Student: The target is a YozE SAM-like domain-containing protein from Bacillota.

Its sequence is: MPGTPIPWTFKTWIANFKGVNLPIGDLADDIMSDPDFPEVDSFNAIHDYLYEKASHPNVMETFILAWNFYQASK

The starting minibinder is: SNLSKAEERRRKIFNAHKKFRQQVEDILEKYGDKLSPEEIEKKIKEKHEEVKKENKEAGQILKPALKIQGERPVTLENLKHFLTTLDGAIKAFQ

Backbone model:
Amino acid sequence: MPGTPIPWTFKTWIANFKGVNLPIGDLADDIMSDPDFPEVDSFNAIHDYLYEKASHPNVMETFILAWNFYQASK
Amino acid sequence: SNLSKAEERRRKIFNAHKKFRQQVEDILEKYGDKLSPEEIEKKIKEKHEEVKKENKEAGQILKPALKIQGERPVTLENLKHFLTTLDGAIKAFQ
């Protein structure tokens, strides 16, 4: 069983930041409370969703930084 | 002049992550060819507990990275990859 990675997605990964008093935690709270948030593990899909939602620029900045951290973690 | 409280809080988290990264690198360098990967991973987890005690938020941020790392095979190669993960955290929270 060591050696079989759990299939992470950005959404399941970001859930671990719920309640953290930082922008990534606020993003996590928003994502987990948003029933329309994309389930697919795709930068472009999530980026387009956040762009079309007219999210505050800080949300997009936080997403990009969180995505880079997520990718580095994989 | 004085830093805002938010800026000081971010700086402390950033410094805690940099310290932890250095500690992980030191463990890998010192023990990489002397201890089993499982023993090395245990030492890394012990250092993470120290981070949590010194700065709760810094420790919370690292927890998902440790969770993903712990789901990989415990090999020296995968433990060295954790340094890349820590670089990602440092960049994200600078």
């Amino acid at each position: 069983m060591p050696g079989t990675p759990i299939p992470w997605t950005f959404k399941t990964w970001i859930a671990n930041f719920k309640g953290v008093n930082l922008p990534i935690g606020d993003l996590a709270d928003d994502i987990m409370s948003d029933p329309d948030f994309p389930e697919v593990d795709s930068f472009n899909a999530i980026h387009d969703y956040l762009y079309e939602k007219a999210s505050h620029p800080n949300v997009m900045e936080t997403f990009i930084l969180a995505w880079n951290f997520y990718q580095a973690s994989k | 002049s004085n830093l805002s409280k938010a800026e000081e809080r971010r700086r402390k988290i950033f410094n805690a992550h940099k310290k932890f990264r250095q500690q992980v690198e030191d463990i890998l360098e010192k023990y990489g060819d002397k201890l089993s990967p499982e023993e090395i991973e245990k030492k890394i987890k012990e250092k993470h507990e120290e981070v949590k005690k010194e700065n709760k938020e810094a420790g919370q941020i690292l927890k998902p990275a440790l969770k993903i790392q712990g789901e990989r095979p415990v090999t020296l190669e995968n433990l060295k990859h954790f340094l890349t993960t820590l670089d990602g955290a440092i960049k994200a929270f600078q």

Tutor: Every structure and binding effect we discuss is computed rather than measured.

Student: How would editing the binder from Q to K at position 60 and I to Y at position 68 change its interaction with the target?

Tutor: It is predicted to weaken it. In the starting design, I68 rests against the target's W8, W13 and S73, while Q60 only grazes target V20. The mutant has no reliable bound structure, so its contacts are unknown. Tyrosine may be too bulky beside those tryptophans, though either edit could be responsible. The starting design remains our baseline.

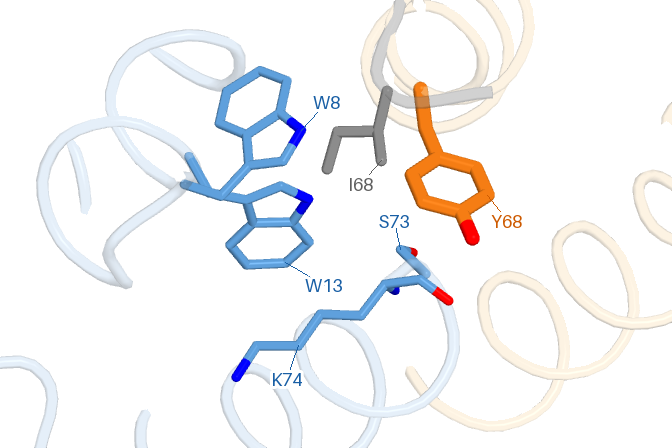
I to Y at position 68, with the old side chain gray, the new one orange, and target W8, W13, S73 and K74 blue. Here and below, any dashes link polar atoms that lie close in one sampled model; some don't hold up in repeat predictions, and the text doesn't count them.

Student: Do I to L at position 61 and H to F at position 81 make the association less stable?

Tutor: Yes, the modelled association is less stable, so neither is kept. Binder I61 lies against target F17 and L22, and binder H81 hydrogen-bonds to the target backbone at A72 and K74. The mutant's placement is uncertain, but a phenylalanine side chain cannot make those bonds, which may explain the loss.

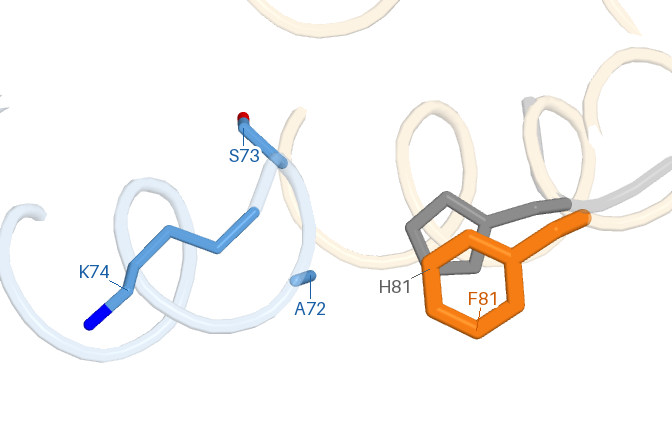
H to F at position 81, overlaid on the baseline's pose, near target A72, S73 and K74.

Student: Suppose I claim that I to S at position 68 with K to Y at position 91 makes a better binder. Do you agree?

Tutor: I disagree; it is expected to bind worse, and the baseline stands. No dependable complex emerges. Serine is small and polar, so it probably cannot cover target W8 and W13 as isoleucine does. Binder K91 only brushes target L65 and has little contact to lose.

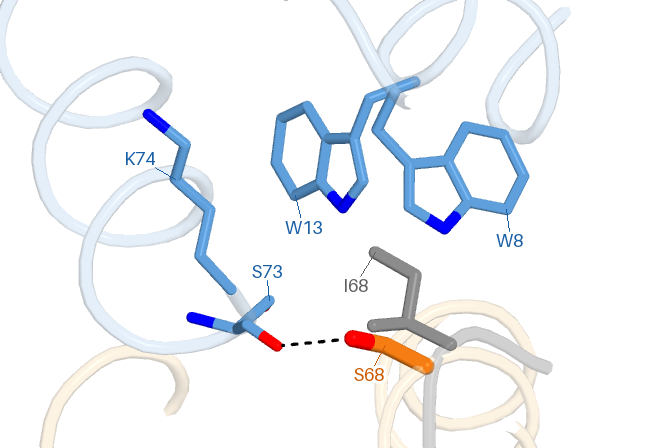
I to S at position 68, beside target W8, W13, S73 and K74.

Student: What would I to V at position 68 and H to N at position 81 do to the interaction?

Tutor: They would weaken it, by prediction, and both are dropped. Valine is a carbon smaller than isoleucine and may fall short of the target's tryptophans. Asparagine can hydrogen-bond, but may not reach the target backbone as histidine does. Without a trustworthy structure, both ideas are inferences.

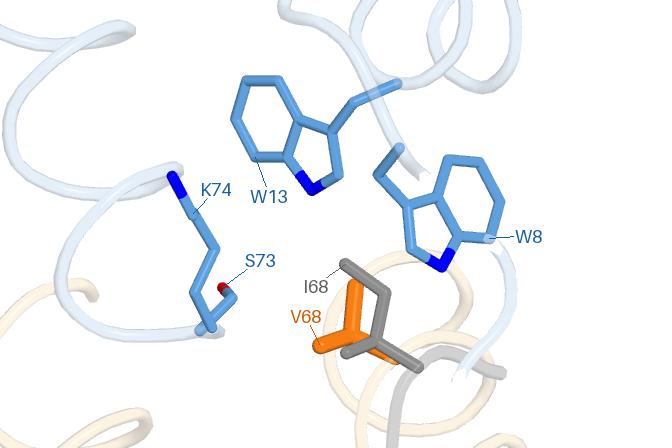
I to V at position 68, overlaid on the baseline's pose, near target W8, W13, S73 and K74.

Student: Is the association less stable with K to E at position 91 and F to M at position 93?

Tutor: Yes, it is computed to be less stable, so the baseline holds. Binder F93 sits in a hydrophobic patch formed by target L22, I24 and F69. Flexible methionine may fill it less well, and the other edit puts a negative charge near target L65. Where this mutant sits is unresolved.

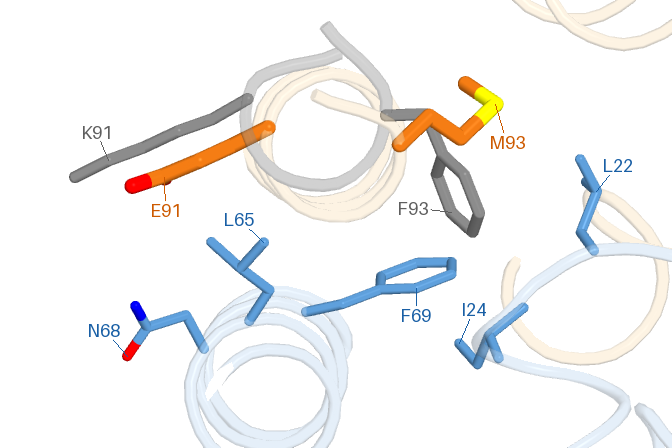
F to M at position 93 and K to E at position 91, with target L22, I24, L65 and F69.

Student: My claim is that P to Y at position 64 with F to Y at position 93 binds better. Agree or disagree?

Tutor: Disagree; predicted binding is worse, and neither edit stays. Binder P64 fits against target N16 and F17, where a large ring may lack room. At position 93, tyrosine brings a hydroxyl toward a greasy patch, where burying it could be costly. There is no credible bound arrangement to distinguish these explanations.

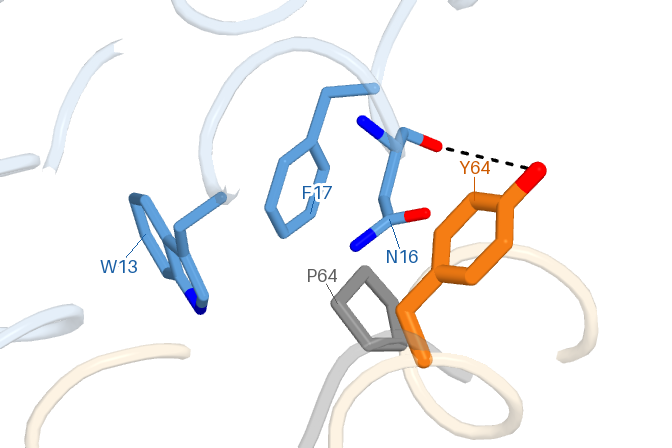
P to Y at position 64, beside target W13, N16 and F17.

Student: How would K to R at position 67 and A to L at position 92 change the interaction?

Tutor: They are predicted to strengthen it greatly, and this mutant becomes the baseline. Binder A92 touches only target L65, whereas leucine also reaches target F69, plausibly burying more hydrophobic surface. Binder K67 leans on target W8, while arginine instead hydrogen-bonds to target N16. Elsewhere, binder E57 meets target L22, binder H81 loses its bond to target A72, and binder F93 leaves target I24 and F69. The edits arrive together, so neither gets sole credit.

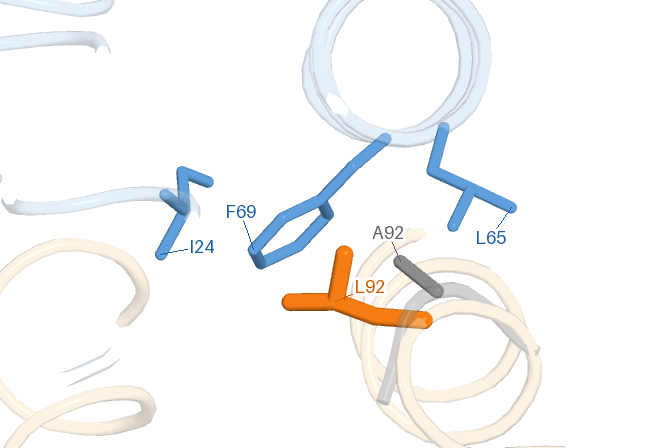
A to L at position 92, with target I24, L65 and F69.

Student: Do I to V at position 68 and A to L at position 89 destabilize the association?

Tutor: Yes, the modelled association is far less stable, so both are discarded. In the baseline, I68 contacts target W8 and W13, and A89 lies against target F69. Valine may leave a gap, while leucine may crowd a spot that suits a methyl group. The mutant cannot be placed reliably enough to tell.

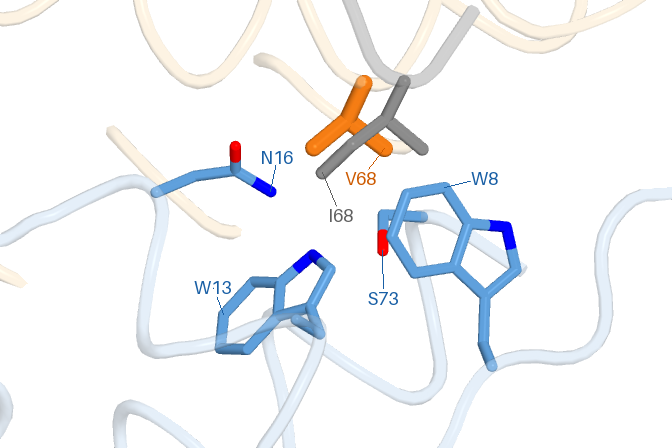
I to V at position 68, near target W8, W13, N16 and S73.

Student: Would you agree that P to A at position 64 with K to G at position 91 gives a better binder?

Tutor: I agree, it is expected to bind better, and both edits enter the baseline. Alanine keeps proline's contacts with target N16 and F17, and glycine, like lysine, hardly meets target L65. The gains lie elsewhere: binder Q60 hydrogen-bonds to the backbone of target N21, binder I61 reaches target V20, and binder E77 touches target P2. Contacts at the edited positions don't explain the result, though removing proline may let the binder's third helix settle more favorably.

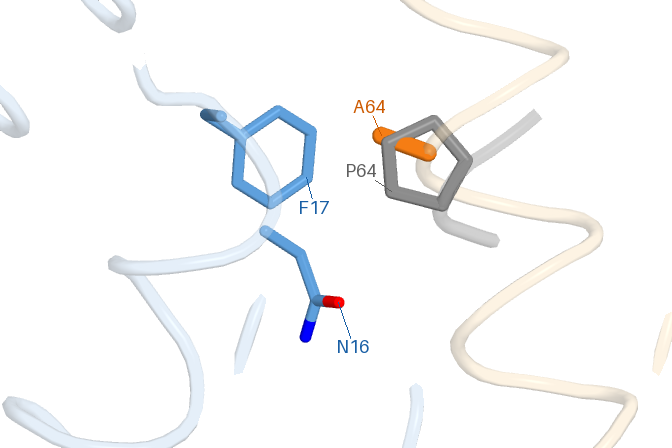
P to A at position 64, beside target N16 and F17.

Student: How would the interaction respond to R to W at position 72 and L to V at position 92?

Tutor: It would weaken sharply in the prediction, so we keep the baseline. R72, in a binder loop, touches target I6 and hydrogen-bonds to the backbone of target S73 and K74. Tryptophan lies against target G3, P5 and K74 without those bonds, and binder Q60 loses its bond to target N21. Valine still touches target I24, L65 and F69, as L92 now does. The lost hydrogen bonds seem the likelier cause, although valine may also fit more loosely.

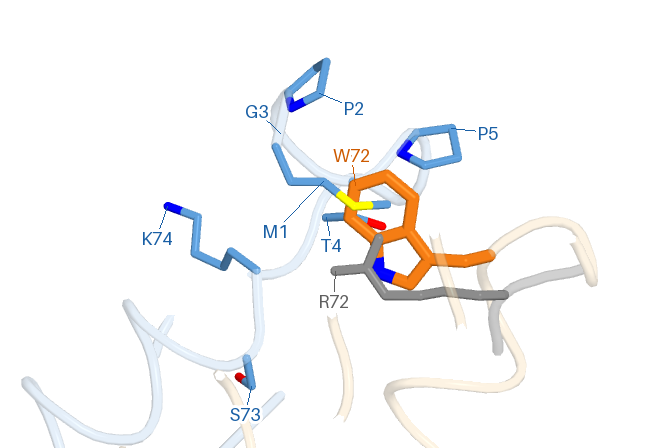
R to W at position 72, with target G3, P5, S73 and K74.

Student: Does I to E at position 68, together with E to D at position 77, make the association less stable?

Tutor: Yes, computed stability falls a long way, and neither is kept. Binder I68 now nestles among target W8, W13, N16 and F17, a largely aromatic site where burying a charge should be costly. The shorter aspartate might also lose touch with target P2. No convincing complex is available to check either idea.

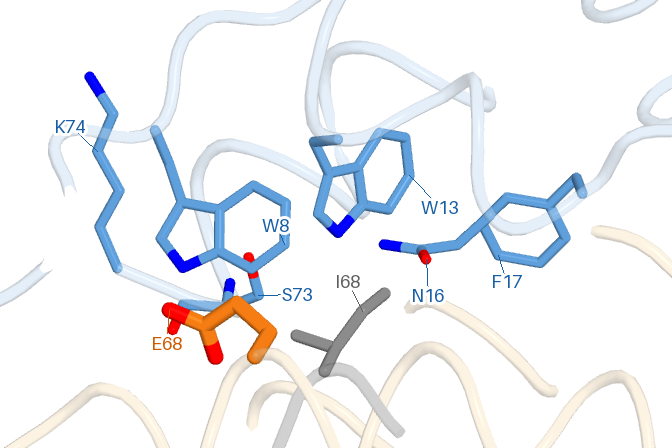
I to E at position 68, among target W8, W13, N16 and F17.

Student: I claim that G to E at position 88 with L to F at position 92 beats the baseline. Agree or disagree?

Tutor: Disagree; it is predicted to bind far worse, so the baseline stays. Binder G88 only skims target F69 and A72, whereas glutamate presses on A72. Phenylalanine keeps leucine's partners and adds target A66. Yet binder R67 and H81 lose their bonds to the target backbone at N16 and K74, respectively. Perhaps the added bulk shifts the binder enough to break them.

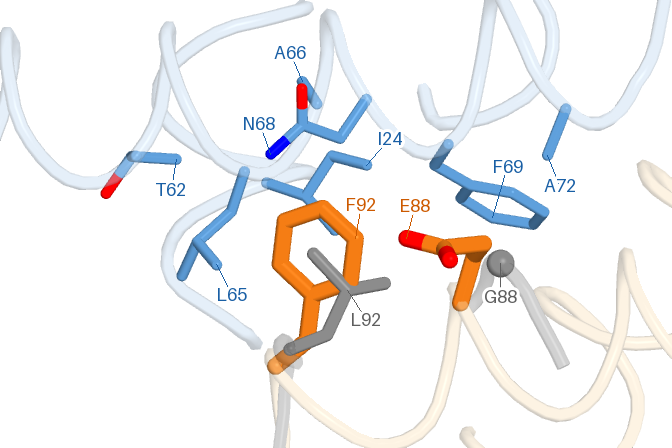
L to F at position 92 and G to E at position 88, with target I24, L65, A66, F69 and A72.

Student: How would A to Y at position 64 and G to F at position 88 affect the interaction?

Tutor: They are expected to weaken it severely, and both are set aside. Large rings replace tiny residues facing target N16 and F17 on one side and target F69 and A72 on the other. Crowding is a reasonable guess, though the mutant's bound position is unclear.

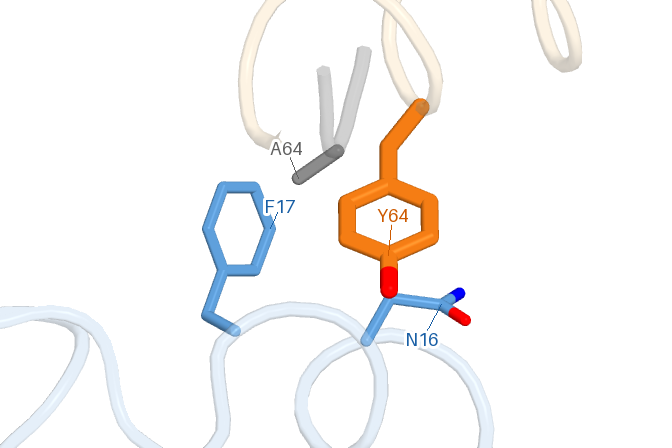
A to Y at position 64, beside target N16 and F17.

Student: Is the complex less stable with H to D at position 81 and G to L at position 91?

Tutor: Yes, much less stable as modelled, so the baseline is unchanged. Binder H81 touches target S73 and hydrogen-bonds to the backbone of target K74. Aspartate is shorter and negatively charged, probably a poor match for the end of the target chain. Leucine adds bulk near target L65, but with no reliable structure its role is unknown.

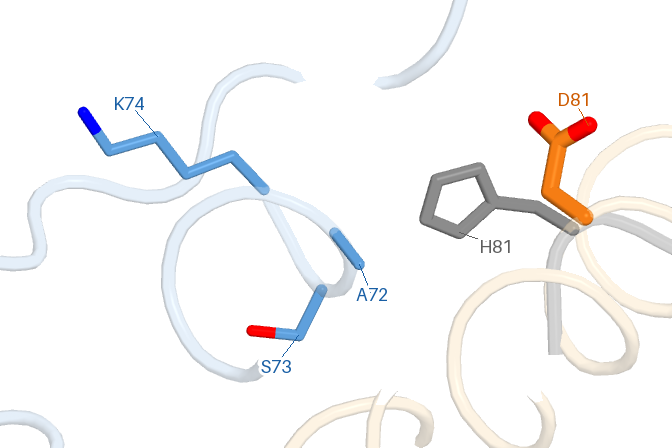
H to D at position 81, near target A72, S73 and K74.

Student: The mutant with H to V at position 17 and I to L at position 61 is a better binder. Agree or disagree?

Tutor: Agree, its predicted binding is far better, and it becomes the baseline. Position 17, in the binder's first helix, has no consistent target contact before or after. Leucine keeps isoleucine's contacts with target F17 and L22 but gives up V20. Binder I13 meets target L22, while binder E57 moves from target L22 to N21. These shifts don't readily explain so large a gain; leucine's shape or better packing within the binder may contribute. The same leucine appears in the weaker mutant carrying F81, which suggests phenylalanine is the trouble there, though the backgrounds differ.

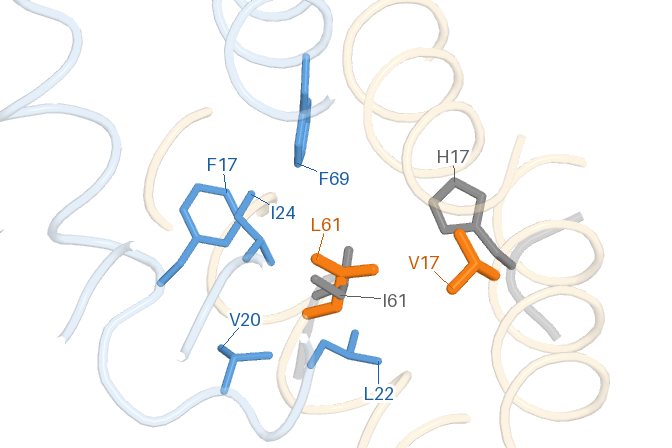
I to L at position 61 and H to V at position 17, with target F17, V20 and L22.

Student: How would E to M at position 71 and R to K at position 72 change the interaction?

Tutor: They likely wouldn't change it, according to the prediction, so the baseline is retained. Binder E71 only grazes target I6 and N16, while methionine rests on target W8. Lysine keeps arginine's contact with target I6 and its backbone bond to S73, but loses the bond to K74. Binder H81 regains its bond to target A72, and binder A64 slips off target N16. The gains and losses may cancel.

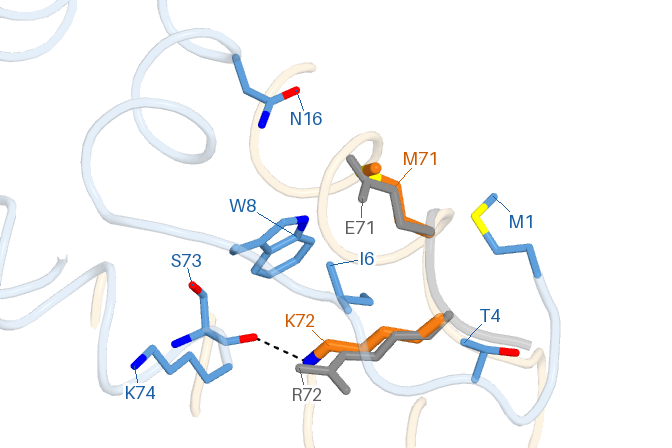
R to K at position 72 and E to M at position 71, with target I6, W8, N16, S73 and K74.

Student: Which design comes out best overall?

Tutor: The one carrying V17, L61, A64, R67, G91 and L92. It is predicted to bind far better than the start, with a confidently modelled interface.

Its sequence is: SNLSKAEERRRKIFNAVKKFRQQVEDILEKYGDKLSPEEIEKKIKEKHEEVKKENKEAGQLLKAALRIQGERPVTLENLKHFLTTLDGAIGLFQ

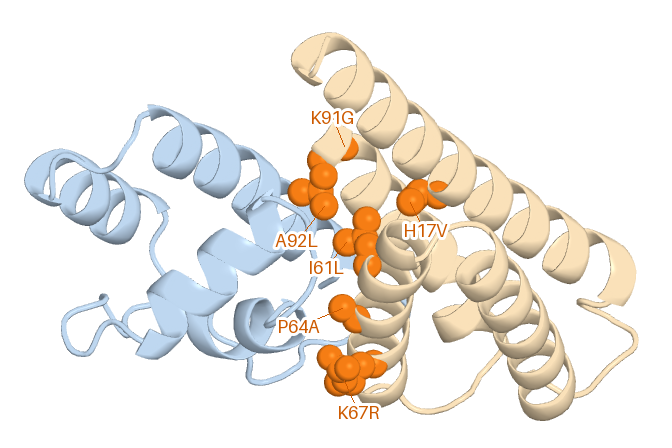
The whole final complex, with the target pale blue, the binder pale orange, and side chains that differ from the start as orange spheres.

Student: What does this target want from a binder?

Tutor: The predictions favor well-fitted hydrophobic side chains on the binder's third and fourth helices: L61 against target F17 and L22, I68 against target W13 and F17, L92 against target I24, L65 and F69, and F93 against target L22. Between them, they favor small residues at binder positions 64, 88 and 89.

Around that core, they favor side chains that hydrogen-bond to the target backbone: binder R9 and Q60 to N21, R67 to N16, R72 to S73 and K74, and H81 to K74. Lysine seems tolerable at position 72, at least beside M71.

Because the edits come in pairs, lessons about single positions are tentative. Still, the predictions argue against replacing binder I68 or H81, putting tryptophan at 72, or adding bulk at 64, 88 or 89.